# Substitutions in a nanobody against H-NS/StpA-binding protein 2

The target is H-NS/StpA-binding protein 2 from Edwardsiella.

Target sequence: MSTIEFLHKFRKVNNSESLEKLFDHLNYSLHDEKEIINMYRAADHRRAELVSGGQLFDLGCVPKEIWHYVV

Starting nanobody, numbered sequentially along its chain: QVQLQESGGGLVQAGGSLRLSCAASGSISSILLTGWYRQAPGKEREFVATIFRSARTIYADSVKGRFTISRDNAKNTVYLQMNSLKPEDTAVYYCAVDLGDGPSDDEDNYYWGQGTQVTVSS

Predicted starting complex, target first:
């Protein structure tokens, strides 16, 4: 599963609590290193969207300053 | 832009240890992960280990239990502690970072260091 496919899954939820529950489930179930990396990239991207009031960004287009607020 | 400087490679006997360092400088506020990769002569580059922004780590099966990736945020430096080295670990080791500025899953979106040679003699 690619980063954009994981991002589509994460975009089905719209708050941090729901995002982290879905992230934890995927984190438990994934074993392939490449899928884990793709999932983590998508999760960080979605975290950046949520801290920006839910604004959607294309992959690679999160403003640099937003990353200061992603934990 | 980020610049990466690997160090700590060298010649070591089988069973020995080395610690590699990857020091990052430049625009480092957006590093989402740092990974180590290696390439032996005539072989494709292979994954070794990654540390994520969250500090979670993952390892290739061939190095689990022998290698440890870690990060010192104050120094913007990622380390690879390599124990119980084998001749099969001989390679050029590269660090790479994902800045989250690329649209694909590809390692081609990473920023790469120049590499450091590790040679393990029997």
């Amino acid at each position: 599963m690619s980063t954009i496919e994981f991002l589509h899954k994460f975009r089905k939820v719209n708050n941090s609590e729901s995002l982290e529950k879905l992230f934890d489930h995927l984190n438990y179930s994934l074993h392939d290193e490449k899928e884990i990396i793709n999932m983590y990239r998508a999760a960080d991207h979605r975290r950046a969207e949520l801290v920006s009031g839910g604004q959607l960004f294309d992959l690679g287009c999160v403003p640099k300053e937003i990353w200061h607020y992603v934990v | 832009q980020v610049q990466l400087q690997e160090s700590g490679g060298g010649l070591v006997q089988a069973g020995g240890s080395l610690r590699l360092s990857c020091a990052a400088s430049g625009s480092i506020s957006s590093i989402l992960l740092t990974g180590w990769y290696r390439q032996a002569p005539g072989k494709e580059r292979e994954f070794v280990a990654t540390i994520f922004r969250s500090a979670r780590t993952i390892y290739a099966d061939s190095v689990k239990g022998r290698f440890t990736i870690s990060r010192d945020n104050a120094k913007n430096t990622v380390y690879l502690q390599m124990n119980s080295l084998k001749p099969e670990d001989t390679a050029v080791y590269y660090c790479a970072v994902d800045l989250g500025d690329g649209p694909s899953d590809d390692e081609d979106n990473y920023y790469w260091g120049q590499g450091t040679q590790v040679t393990v003699s029997s």

All structures and binding outcomes here are computed predictions, and none is a measurement.

## F to L at position 52

The first candidate changes F to L at position 52, in the binder's CDR2 loop, and the modelled interface deteriorates. F52 rests against target I36, I37 and Y40, whereas leucine reaches only Y40. Leucine is also hydrophobic, but probably too small to cover this helical patch as the ring does. The starting design remains the incumbent, the best design so far.

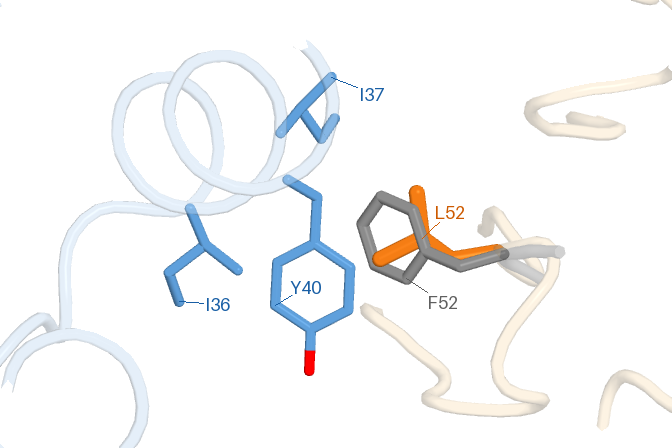
F to L at position 52, with the old side chain gray, the new one orange, and target I36, I37 and Y40 blue. Dashes in these pictures mark polar contacts in a single prediction; the text goes by what most predictions agree on, which may be fewer bonds.

## I to V at position 58

Changing I to V at position 58, also in CDR2, is predicted to be helpful. Valine keeps isoleucine's contacts with target E33 and I37 and trades I36 for Y40. Among other adjustments, binder F47 gains target I37 and binder R56 gains target F23. The shorter hydrophobic side chain may let its neighbours settle more comfortably. This candidate becomes the incumbent.

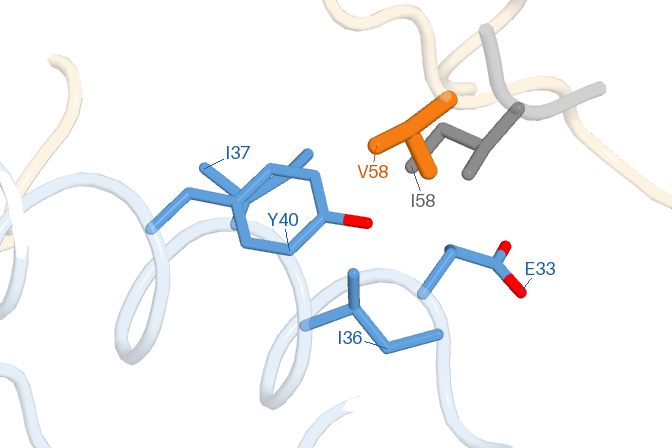
I to V at position 58, with target E33, I36, I37 and Y40.

## D to H at position 98

With D to H at position 98, in CDR3, the modelled interaction gets much weaker. D98 forms a salt bridge with target R41. Histidine still touches that arginine but has no negative charge to offer it, and the binder shifts on the target. The lost charge pairing is the likely cause, and D98 stays.

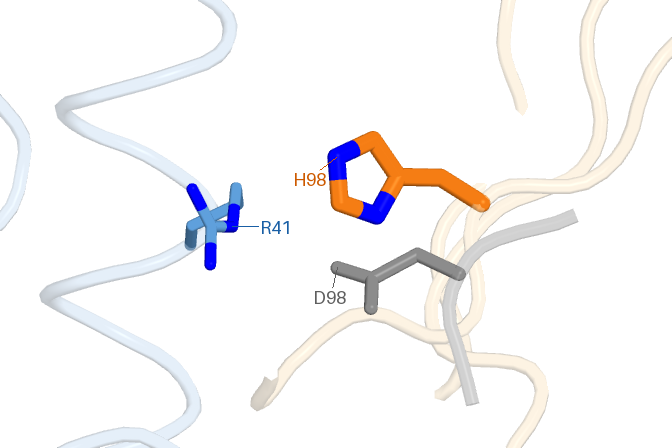
D to H at position 98, beside target R41.

## L to F at position 33

The substitution of L to F at position 33, in CDR1, is predicted to be very harmful. Leucine lies against target R41, and phenylalanine keeps that contact while adding I37. The contacts alone do not explain the loss, though a rigid ring may crowd this spot. The incumbent keeps L33.

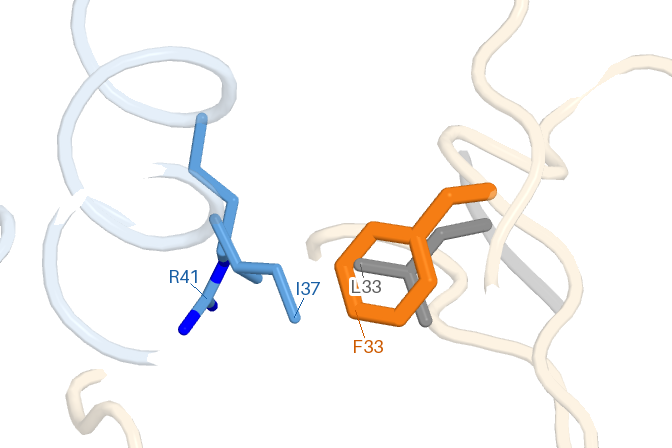
L to F at position 33, with target I37 and R41.

## S to N at position 29

Changing S to N at position 29, in CDR1, leaves the modelled interface about as good as before. Serine has no steady partner, while asparagine reaches target H68. The added contact apparently contributes little, and the substitution is not carried forward.

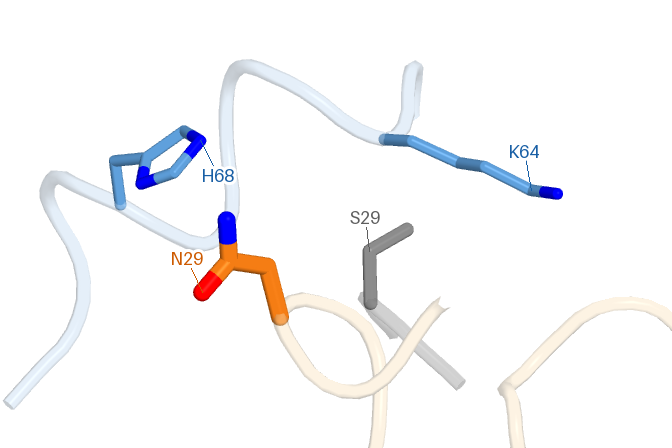
S to N at position 29, with target K64 and H68.

## F to M at position 52

The modelled interaction gets weaker with F to M at position 52. In the incumbent, F52 meets target I37, Y40 and R41, and methionine retains only I37 and Y40. Since leucine also falls short, hydrophobicity alone seems insufficient, and the broad aromatic face probably matters. F52 is retained.

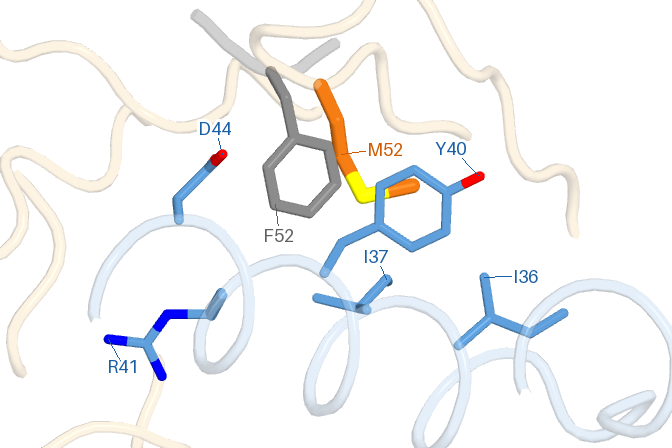
F to M at position 52, with target I36, I37, Y40, R41 and D44.

## D to W at position 101

This candidate changes D to W at position 101, in CDR3, and is predicted to be harmful. Aspartate only grazes target G60, while tryptophan leans on target K64. That contact may not repay the cost of leaving a large hydrophobic ring partly exposed. The incumbent stands.

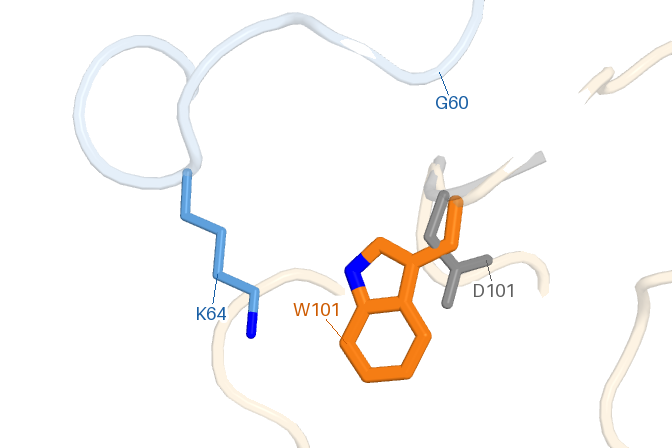
D to W at position 101, with target G60 and K64.

## L to K at position 32

The modelled interface deteriorates sharply with L to K at position 32, in CDR1. Both side chains touch target W67, so the difference probably lies in their chemistry. Leucine offers the indole ring a compact nonpolar surface, whereas lysine brings a charge that is costly to shield from water. L32 stays.

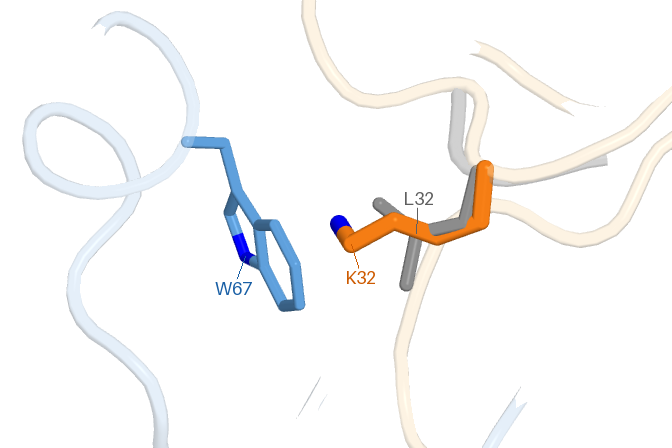
L to K at position 32, beside target W67.

## G to S at position 100

With G to S at position 100, in CDR3, the modelled interface improves. Glycine merely brushes target G60 and C61, but serine reaches W67. Binder P103 also settles against target L59 and G60, and the backbone of binder D61 gains a hydrogen bond to target E33. Replacing flexible glycine with a small side chain may steady the loop. S100 joins V58 in the incumbent.

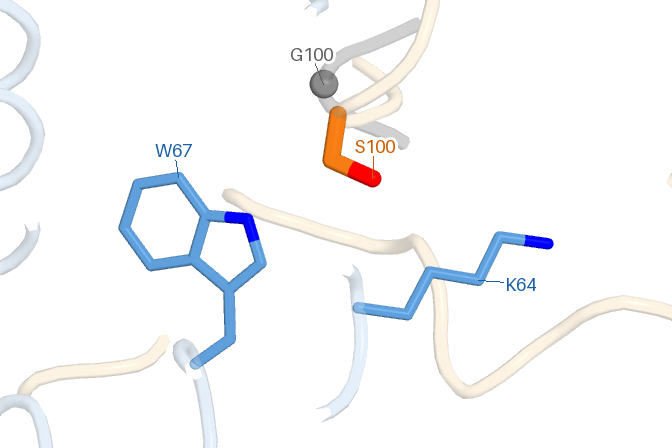
G to S at position 100, with target K64 and W67.

## S to I at position 100

Changing S to I at position 100 makes the modelled interaction much weaker. Isoleucine preserves serine's contact with target W67 and adds K64. Touching more of the target need not mean fitting it better, and this bulky, branched side chain may strain the loop. The incumbent keeps serine.

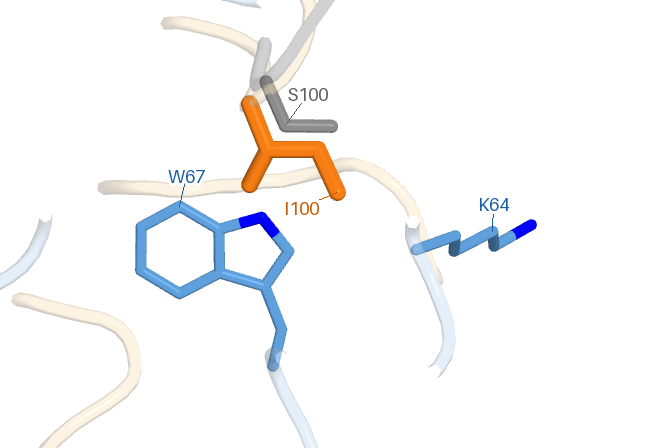
S to I at position 100, with target K64 and W67.

## S to D at position 100

The substitution of S to D at position 100 is predicted to be harmless, with no clear gain. Aspartate gives up target W67 and only skims G60. Binder D101 gains hydrogen bonds to target H45 and G60, while binder Y110 loses its bond to target R41. These changes may offset one another, suggesting that a compact polar residue can serve here without touching W67. S100 remains.

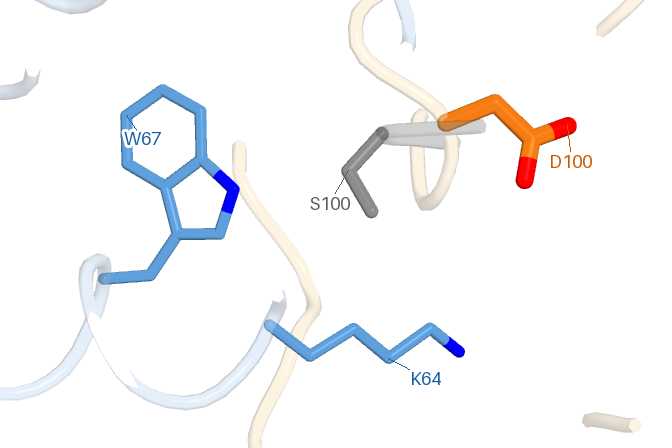
S to D at position 100, with target K64 and W67.

## L to D at position 33

A candidate with L to D at position 33 sees its modelled interface deteriorate greatly. In this incumbent, leucine lies only lightly against target I37 and R41, whereas aspartate forms a salt bridge with R41. That arginine already pairs with binder D98 and D105, so another acid may crowd like charges together. Binder V58, S100 and P103 also lose contacts. The substitution is dropped.

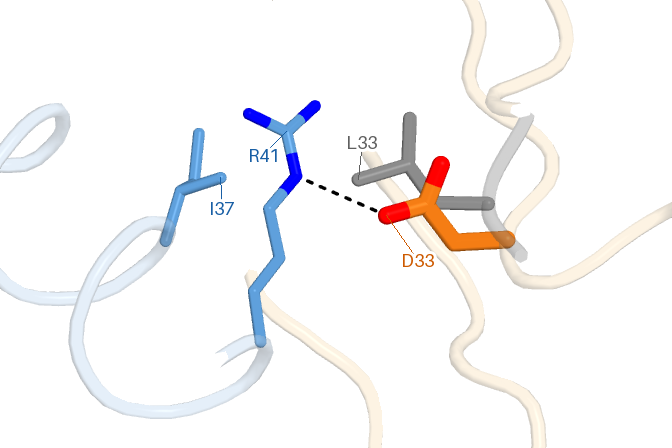
L to D at position 33, with target I37 and R41.

## L to Q at position 33

Changing L to Q at position 33 is predicted to be harmful. Both residues make only glancing contact with target I37 and R41, so the contacts offer no explanation. Taken with phenylalanine and aspartate, glutamine suggests that the site prefers a nonpolar side chain of moderate size. L33 is kept.

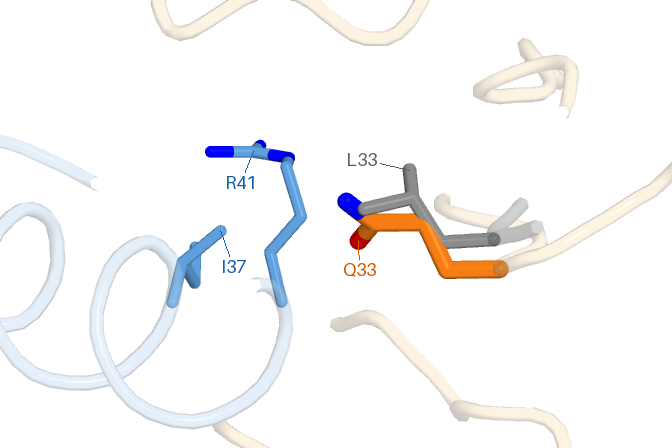
L to Q at position 33, with target I37 and R41.

## Y to T at position 110

The modelled interaction gets far weaker with Y to T at position 110, in CDR3. Tyrosine hydrogen-bonds to target R41, while the much shorter threonine finds no lasting partner. Binder S100 also leaves target W67, and binder P103 leaves target L59 and G60. The tyrosine may therefore support the loop's shape as well as bond to the target. It stays in the incumbent.

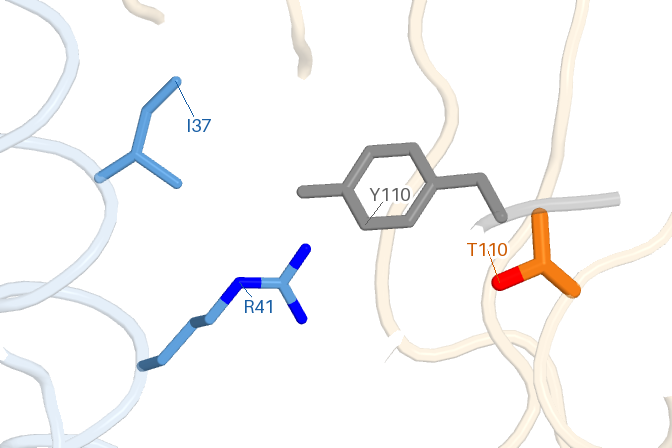
Y to T at position 110, with target I37 and R41.

## S to Y at position 100

For S to Y at position 100, the predicted effect is very harmful. Tyrosine touches target W67 as serine does, and binder D105 loses its contact with target S2. So small a contact change hardly explains the result. Together with isoleucine, however, it suggests that this position tolerates little bulk. S100 is retained.

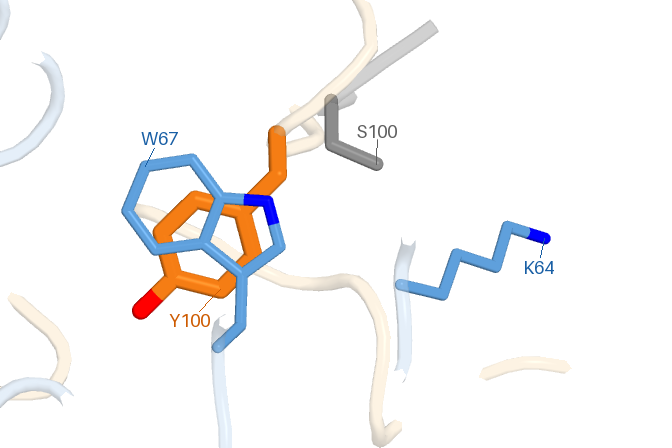
S to Y at position 100, with target K64 and W67.

## R to I at position 53

With R to I at position 53, in CDR2, the modelled interaction gets stronger. Arginine lies against target W67 and hydrogen-bonds to its backbone. Isoleucine gives up that bond but fits against both W67 and target D44. Although some contacts elsewhere disappear, binder S30 regains W67 and the backbone of binder I28 bonds to target K64. A compact hydrophobic residue may suit the tryptophan's surroundings better than a long charged one. The incumbent now carries I53, V58 and S100.

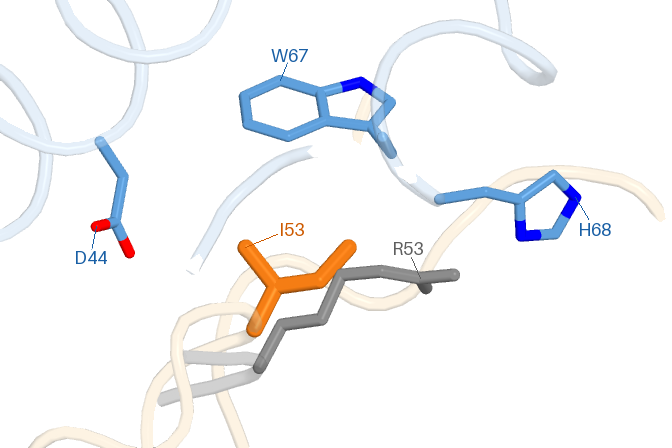
R to I at position 53, with target D44, W67 and H68.

## V to N at position 58

Changing V to N at position 58 causes the modelled interface to deteriorate. Valine now sits against target I36 and Y40, which asparagine scarcely reaches. The two side chains are similar in size, but a polar amide is probably a poor match for this hydrophobic surface. V58 stays.

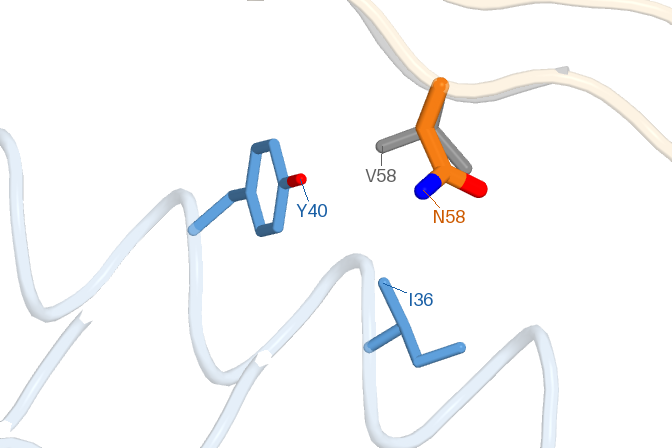
V to N at position 58, with target I36 and Y40.

## D to Y at position 105

The substitution of D to Y at position 105, in CDR3, is predicted to be harmful. Aspartate nestles among target S2, T3 and N38, hydrogen-bonds to the backbone and side chain of T3, and forms a salt bridge with R41. Tyrosine touches target T3, R41 and L59 and bonds to R41 through its own backbone, which apparently cannot replace the carboxylate's network. Binder E107 also loses its salt bridge with target K34. D105 is kept.

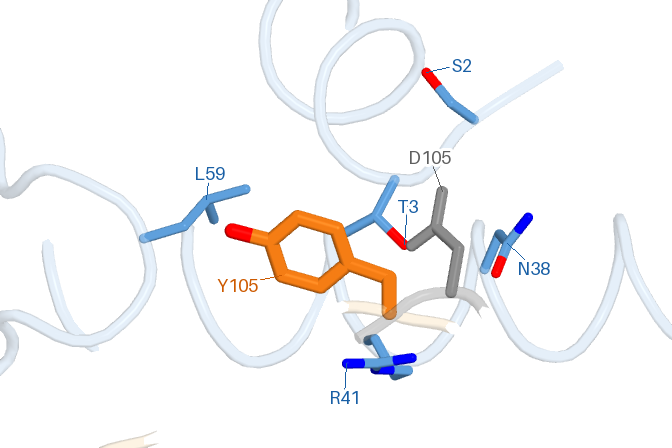
D to Y at position 105, with target S2, T3, N38, R41 and L59.

## T to V at position 57

With T to V at position 57, in CDR2, the modelled interaction is essentially unchanged. These similarly shaped residues both make only marginal contact with target Y40, so the hydroxyl seems to matter little. Binder V58 regains target I37 without evident benefit, and the incumbent stands.

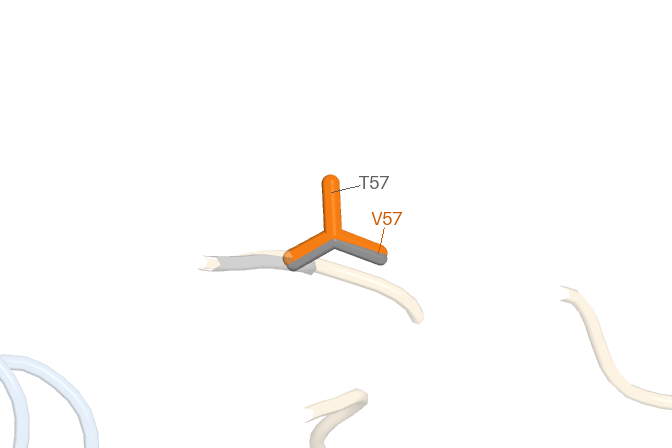
T to V at position 57, with no target residue close enough to be drawn.

## The resulting design

The best design overall combines I to V at position 58, G to S at position 100 and R to I at position 53. Its modelled interface is greatly improved over the start and is predicted with confidence.

Final sequence: QVQLQESGGGLVQAGGSLRLSCAASGSISSILLTGWYRQAPGKEREFVATIFISARTVYADSVKGRFTISRDNAKNTVYLQMNSLKPEDTAVYYCAVDLSDGPSDDEDNYYWGQGTQVTVSS

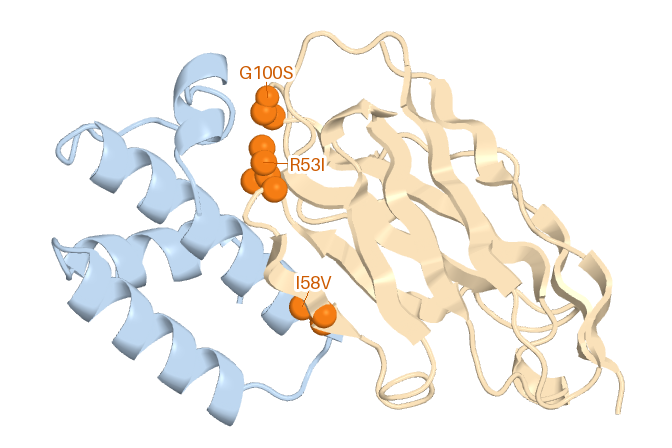
The whole final complex, with the target pale blue, the binder pale orange, and side chains that differ from the start as orange spheres.

## What this target wants from a binder

The predictions favor a polar network around target R41, with aspartates at binder positions 98 and 105, tyrosine at 110, and a backbone hydrogen bond from S104. Nearby position 33 does best with leucine, even though an acid there can form a salt bridge.

Along the target helix bearing I36, I37 and Y40, they favor hydrophobic side chains of the appropriate size: aromatic phenylalanine at binder position 52 and small valine at 58. Around target W67, they favor aliphatic residues at binder positions 32 and 53, with a compact polar residue, serine or aspartate, at 100. Binder positions 29 and 57 tolerate the conservative substitutions tried.

The modelled results argue against removing the partners of target R41. On the binder, they also disfavor lysine at 32, a ring or polar group at 33, loss of the ring at 52, an amide at 58, and bulk at 100 or 101. An added contact is a poor guide by itself, because the side chain must also suit its surroundings in size and polarity.